Designing a minibinder against Immunity protein 50

How can a small protein grip a surface that mixes carboxylates, amides and lysines with a few exposed hydrophobic side chains? Polar groups give up water when buried, and a binder must repay that cost. This was the problem posed by a site on Immunity protein 50 from Pseudomonas. All structures here were computed, as was every verdict on whether a mutation strengthened, weakened or preserved binding; nothing was measured.

Target sequence: MKYWNDLDGSIFFNKLFSSSIEIGKIALFSIRIENDQHCIGMGFDIPEFPDNLPEKWKNKGYNMCRVGLTFDEIKDLKISNIPAHEVFTVNINKDSDYFTFEAVSDNASIKFNAKFISLKDPNVYINGPNDYYFK

Starting binder: DIEQFGPLEPSIFKQLVALVARFLANGAKKFPKNSKMFLDLVRAVQNAKTPNEVLEKIDALVQDRSLSRRVRKRARRAFDDFQNHTRNFQ

Computed backbone of the complex, before any changes:
């Protein structure tokens, strides 16, 4: 998988950006493991900001774009360190019947297989004083 | 109380229905004892004419106390995802 635009659930994402946005760096701020559902949810910022804003988002001073992922039918979850807030490099590879997810930072790694991936709709916000930025 | 939505562009509505139908169909595989129920719901959402009709069909499972918590959580996820997608196209 090369672009966020290629994931299931990307319909709204595709309307916010005039070009395809490569899967790469994320600033991870949330990971949720729903063990009784065999599901993982993630929330993160991406370095890109929408260039096709809907009218209700215009002229509000928004400067951050957050996105989410949900994964279903998880297998072989491995987490090294629990990140407070770190930038990860993400790779998502499709094998014949499943996806391999990998996020690696200087101090952490998150790896697992999932049968299904869905992109959660992006949202925009204004960074706070101590929010992390892509540098 | 289910939020009321206006009409969606037909191509967008079809895409959102396809997305939630796939998620619900995977629920049938995950919960074999409830497989028929999930597949009946897939048919119901595929036949729905409006976003609110889709949400109403899914909400019936969310509110069904005879279903296990795990099954109701699956329905809640489907509901929330479809609602959030719909809201973004209003």
């Amino acid at each position: 998988m090369k672009y966020w635009n290629d994931l299931d659930g990307s319909i709204f994402f595709n309307k916010l950006f005039s070009s395809s946005i490569e899967i790469g760096k994320i600033a991870l701020f949330s990971i949720r493991i729903e063990n009784d559902q065999h599901c993982i949810g993630m929330g993160f910022d991406i370095p890109e900001f929408p260039d096709n804003l809907p009218e209700k988002w215009k002229n509000k001073g928004y400067n951050m774009c957050r996105v989410g992922l949900t994964f279903d039918e998880i297998k072989d979850l491995k987490i090294s360190n629990i990140p407070a807030h770190e930038v990860f490099t993400v790779n998502i590879n499709k094998d014949s019947d499943y996806f391999t997810f990998e996020a690696v930072s200087d101090n952490a790694s998150i790896k697992f297989n999932a049968k299904f991936i869905s992109l959660k709709d992006p949202n925009v916000y204004i960074n706070g004083p101590n929010d992390y930025y892509f540098k | 109380d289910i939020e009321q939505f206006g009409p969606l562009e037909p191509s967008i509505f079809k895409q959102l229905v396809a997305l939630v139908a796939r998620f619900l169909a995977n629920g049938a595989k995950k919960f074999p004892k409830n497989s028929k129920m999930f597949l009946d719901l897939v048919r119901a959402v595929q036949n729905a004419k409006t976003p609110n009709e889709v949400l109403e069909k899914i909400d019936a499972l969310v509110q069904d106390r005879s279903l296990s918590r795990r099954v109701r959580k699956r329905a809640r996820r489907a509901f929330d995802d479809f609602q959030n997608h719909t809201r973004n196209f209003q």

The 90-residue binder faced the target with helix 1, including positions 15 to 30, and helix 4, including positions 70 to 89. Each design was made from, and compared with, the best so far, called the current lead. Residues belong to the binder unless marked as the target's.

1. K30H/F31Y/R74K changed K30, which hydrogen-bonded to the backbone of target Q37, loop residue F31, which grazed that glutamine, and R74, which salt-bridged to target D72. As a result, predicted affinity was neither gained nor lost, and the start remained the lead. H30 bonded to target E73, while Y31 and K74 only brushed target Q37. R77 took over the bridge to target D72, perhaps compensating.

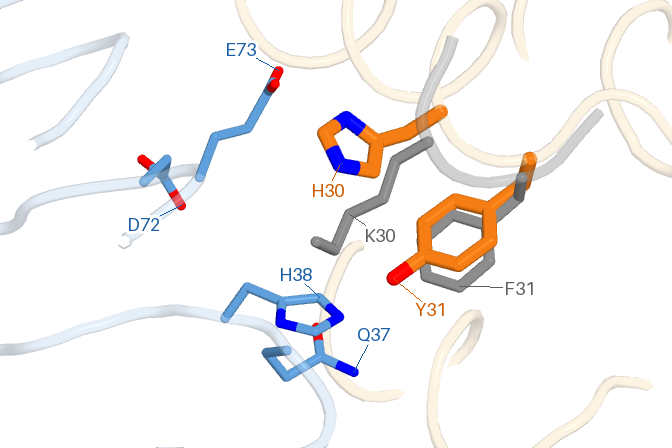
K30H/F31Y near target Q37, H38, D72 and E73, with old side chains gray, new ones orange and target residues blue. Dashes in these pictures mark polar contacts in a single prediction; the discussion ignores those that don't recur across predictions.

2. Q15M/R70N/R74H altered the residues touching target I11, D36 and D72, respectively. The predicted consequence for complex formation was a loss. M15 still lay against target I11 and N70 against target Q37, but H74 had no lasting partner, and K73 lost its bridge to target D36. A thinner polar network may have been responsible, though no single mutation could be blamed.

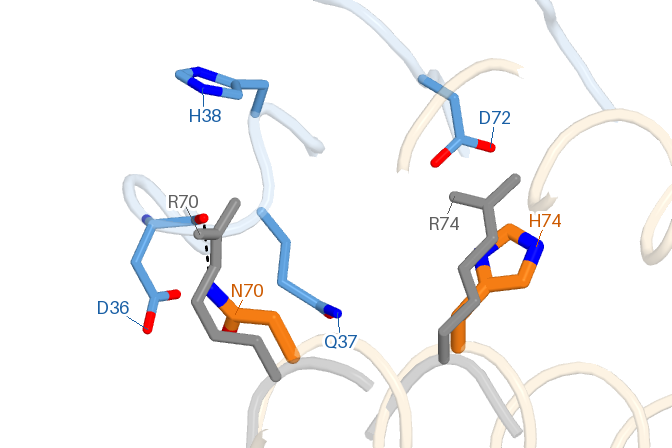
R70N/R74H beside target D36, Q37, H38 and D72.

3. L19M/R22A/R70L replaced L19, which rested on target D8 and G9, R22, which bridged to target D8, and R70, which bonded to the backbone of target D36. Checked in silico, it looked like a wash. M19 reached target I11, A22 made no stable contact, and L70 leaned on target D36. New contacts, including a bridge from R77 to target D72, may have offset the losses.

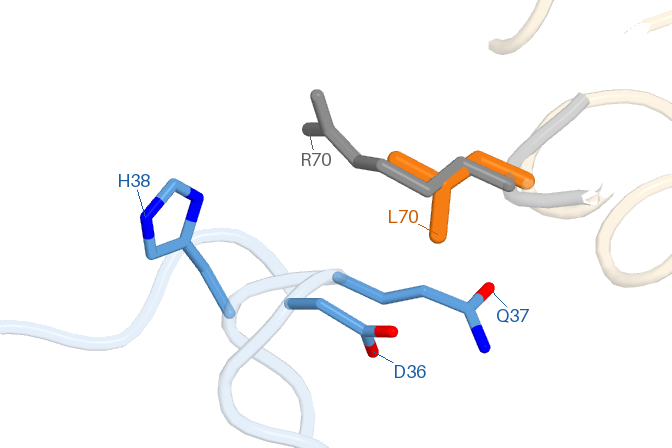
R70L beside target D36, Q37 and H38.

4. R70K exchanged the arginine bonded to the backbone of target D36 for another cation. Modelled binding came out about equal to the current lead's. K70 lost that bond but kept its packing there and its own backbone bond to target Q37, suggesting that the guanidinium group was dispensable.

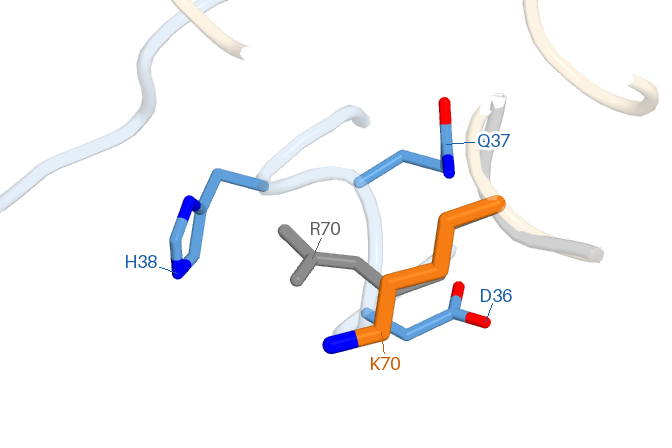
R70K with target D36, Q37 and H38.

5. Q15W/N26I/N88F put hydrophobic groups where Q15 met target I11, N26 met target F116, and N88 met target F12 and D121. As a result, predicted affinity was lost. No reliable binding geometry emerged, so contacts could not explain the decline, although crowding by the aromatic rings was one possibility.

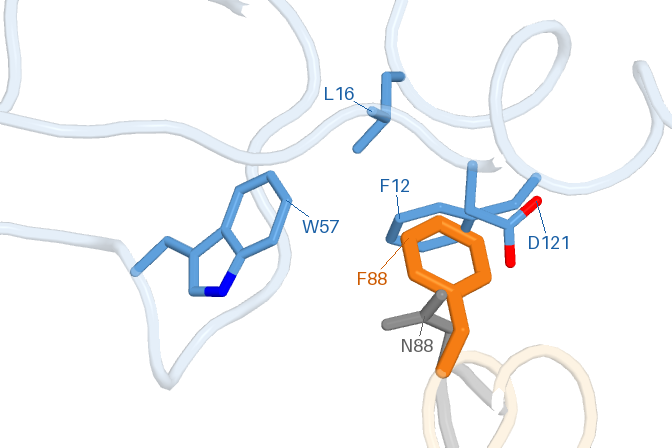
N88F laid onto the earlier design's pose, near target F12, L16, W57 and D121.

6. N26R lengthened the helix 1 side chain lying against target F116 and made it positive. The computed consequence was a large gain, and this design became the current lead. R26 still lay against target F116, so the contacts alone did not explain the jump. Plausibly, arginine covered the ring better and complemented nearby acidic groups such as target D72.

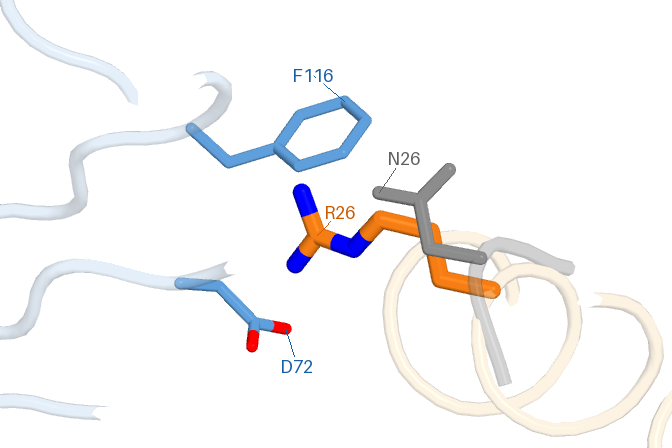
N26R beside target D72 and F116.

7. D81Y/R87N/F89S changed D81, which bridged to target K120, R87, whose backbone bonded to target K56, and F89, which covered target I11, F12 and K15. In silico, it looked like a severe downgrade. Y81 met target S118 and L119 instead, N87 kept the backbone bond, and S89 scarcely reached the surface. Lost hydrophobic cover was a likely cause, though inseparable from the other changes.

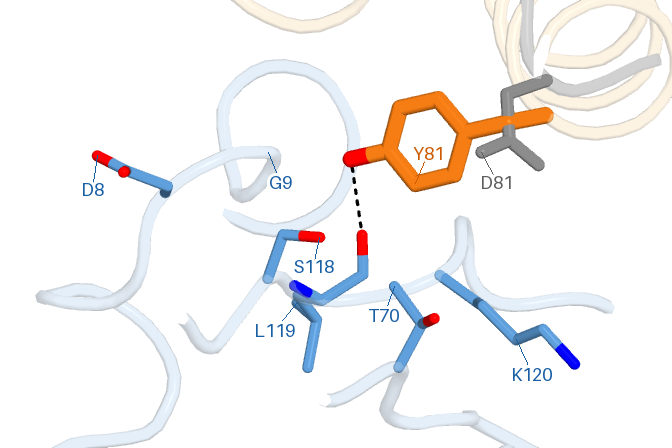
D81Y near target S118, L119 and K120.

8. K73R replaced the helix 4 lysine that bridged to target E34 and D36 and touched target Q37. Predicted binding came out level with the current lead's, and the mutation was not kept. R73 held both bridges and shifted its packing to target D36, so either cation apparently suited this acidic pair.

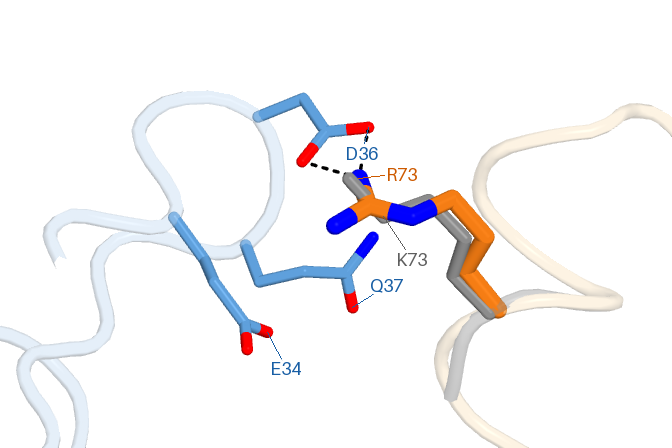
K73R facing target E34, D36 and Q37.

9. K73M removed the charge from that same partner of target E34 and D36 while roughly preserving its length. As a result, computed affinity fell. M73 formed neither bridge and only skimmed target Q37. The carboxylates probably needed a charged or hydrogen-bonding partner, which methionine could not supply.

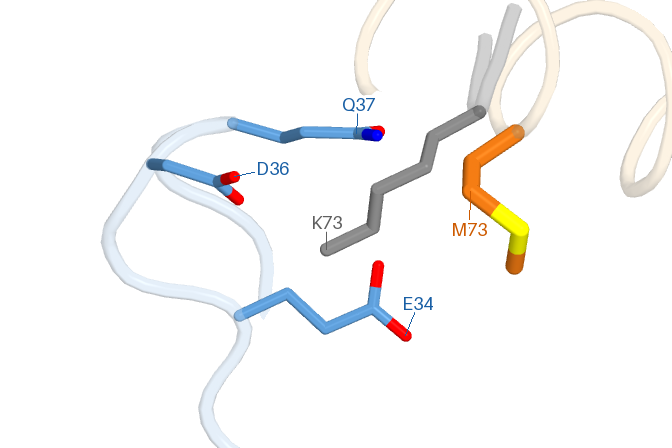
K73M facing target E34, D36 and Q37.

10. Q15G/L19D/F89L altered Q15 on target I11, L19 on target G9, and F89 on target I11, F12 and K15. The predicted effect on complex formation was a loss. L89 kept all those partners, whereas G15 and D19 made only glancing contact. The cost may therefore have arisen in helix 1, where glycine could loosen the helix and aspartate replaced nonpolar packing.

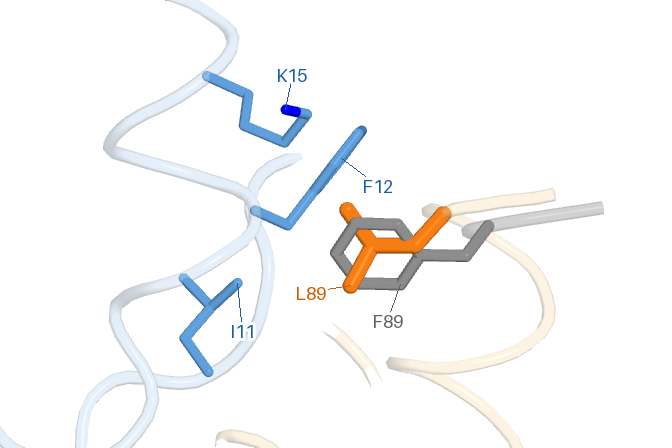
F89L against target I11, F12 and K15.

11. L19A/R22V/R87E shortened the residues touching target G9 and D8, and reversed the charge of R87, whose backbone bonded to target K56. By computation, it looked like a downgrade. A19 and V22 lost steady contact, and E87 hardly reached target K56. Since design 3 had tolerated losing R22, the other two mutations were the likelier causes.

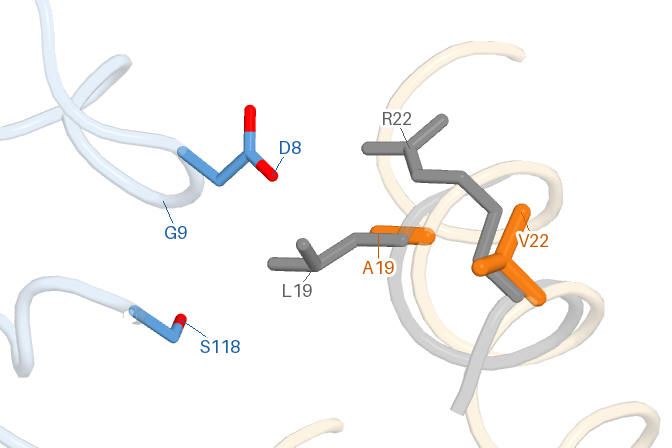
L19A/R22V near target D8, G9 and S118.

12. K30S/R70N/K73H replaced three cations: K30 on target Q37 and H38, R70 on target D36 and Q37, and K73 bridging target E34 and D36. Modelled binding came out about equal, leaving the lead unchanged. S30 disengaged, but N70 hydrogen-bonded to target D36 and Q37, and H73 to target E34. Hydrogen bonds apparently could stand in for salt bridges here.

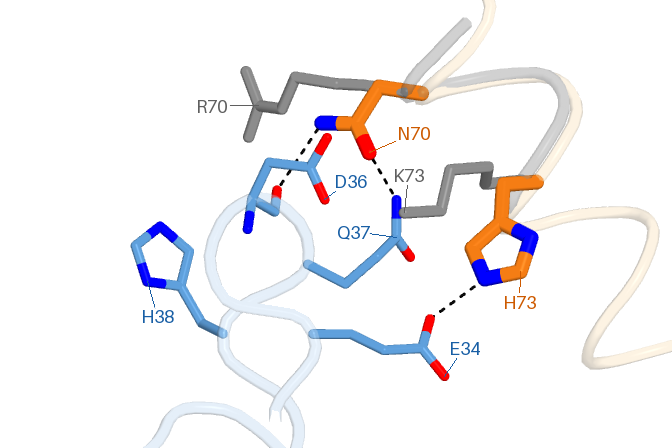
R70N/K73H with target E34, D36, Q37 and H38.

13. N88V replaced the helix 4 amide that touched target F12 and hydrogen-bonded to target D121. As a result, predicted affinity was gained, and this became the current lead. V88 nestled against both residues and its backbone bonded to target K56. N84 gained contacts with target K120 and D121, while H85 released the latter. A compact nonpolar group probably suited this spot, where design 5's phenylalanine may have been too large.

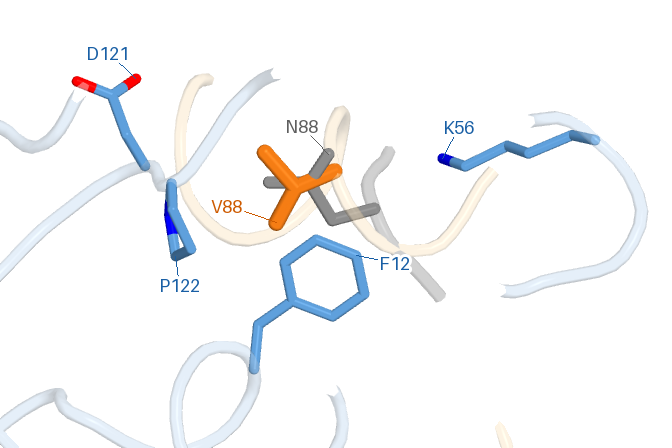
N88V among target F12, K56, D121 and P122.

14. R26M/R74E/R77E removed three arginines. R26 lay on target F116 and by now shared target D72 with R74, while R77 sat near the like-charged target R32. The computed consequence was a large loss. No dependable pose was found, leaving no contacts to interpret, but so strong a shift toward negative charge plausibly repelled the target's carboxylates.

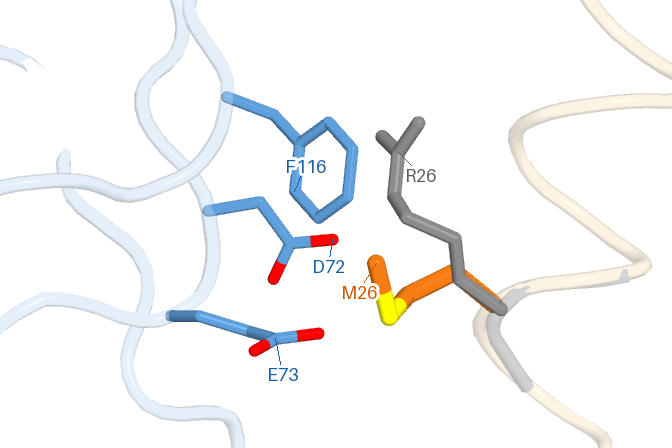
R26M laid onto the earlier design's pose, near target D72, E73 and F116.

15. L19T put a shorter, polar, beta-branched residue where leucine rested on target G9. Checked in silico, it looked like a major downgrade. T19 merely grazed target D8, and both D81 and N84 lost contacts with target K120. Because methionine had been tolerated in combination, while alanine and aspartate appeared in weaker designs, this position seemed to need nonpolar reach.

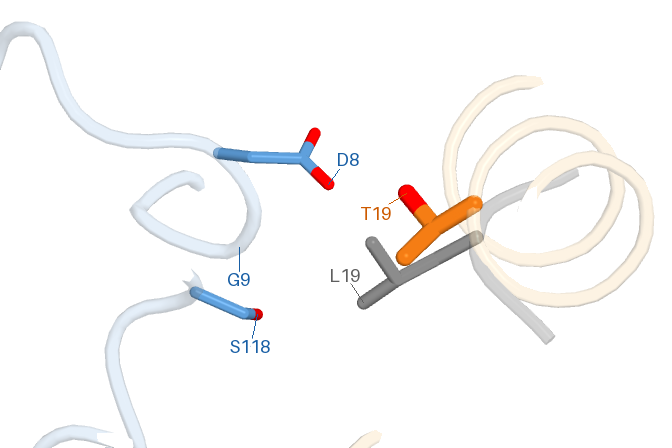
L19T near target D8, G9 and S118.

16. K73R/H85R/T86V changed K73, which bridged to target E34 and D36, H85, which lay on target G9 and K120, and T86, which had no regular partner. Predicted binding came out stronger, and all three passed into the current lead. R73 kept its bridges and V86 stayed unengaged. R85 bridged to target D121 and hydrogen-bonded to target S118 and the backbones of target G9 and L119, although D81 lost its bridge to target K120. The R85 network was a plausible cause, but H85R was never tested alone.

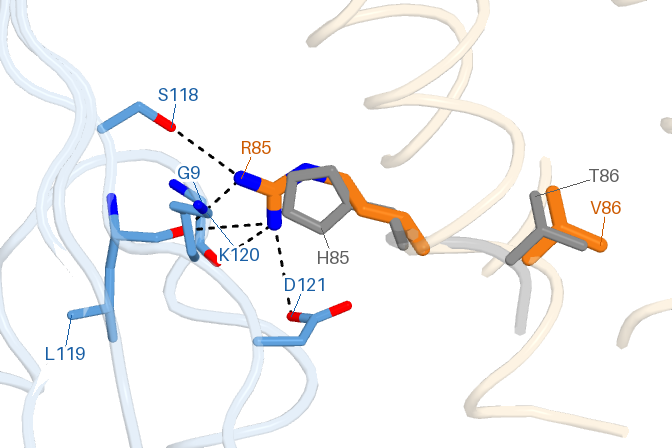
H85R/T86V near target G9, S118, L119, K120 and D121.

17. R74M removed the cation that touched target Q37 and bridged to target D72. Predicted affinity was neither gained nor lost, so the lead stood. M74 bonded to target Q37 through its backbone, and R77 picked up target D72, as in design 1. The neighboring arginine seemed able to cover the loss.

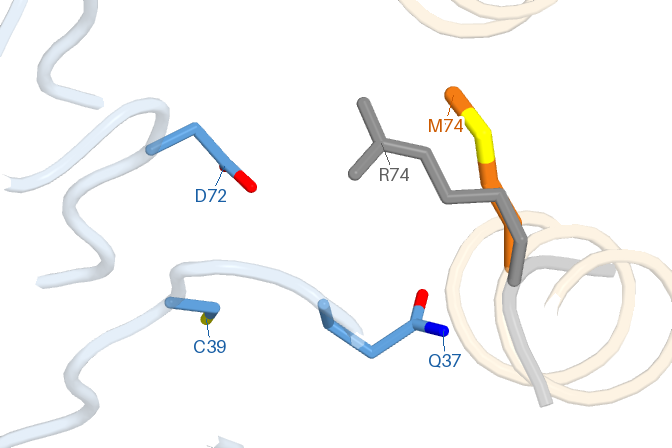
R74M beside target Q37, C39 and D72.

The best overall was design 16, carrying N26R/K73R/H85R/T86V/N88V. It was predicted to bind far better than the start, with a confidently modelled interface.

Final binder: DIEQFGPLEPSIFKQLVALVARFLARGAKKFPKNSKMFLDLVRAVQNAKTPNEVLEKIDALVQDRSLSRRVRRRARRAFDDFQNRVRVFQ

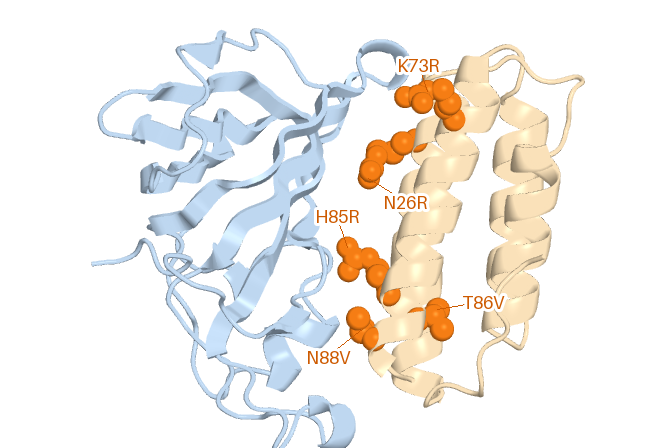
The final complex, with the target pale blue, the binder pale orange and side chains that differ from the start as orange spheres.

Against this target, the predictions favored cations and hydrogen-bond donors facing the acidic groups, supported by well-sized nonpolar contacts. The clearest evidence, from single mutations, supported arginine at binder position 26 beside target F116 and D72, leucine at 19 over target G9, and valine at 88 against target F12. Position 73 favored lysine or arginine for target E34 and D36, with histidine tolerated in combination. Evidence from combined mutations also pointed to arginine at 85 for target D121 and a hydrophobic residue at 89 for target F12 and K15.

Positions 70 and 74 were more forgiving, the latter perhaps only while R77 could reach target D72. The predictions argued against short or polar residues at 19, a nonpolar residue at 73, hydrophobic bulk added at 15, 26 and 88 together, and replacing the arginines at 26, 74 and 77 all at once with neutral and acidic side chains.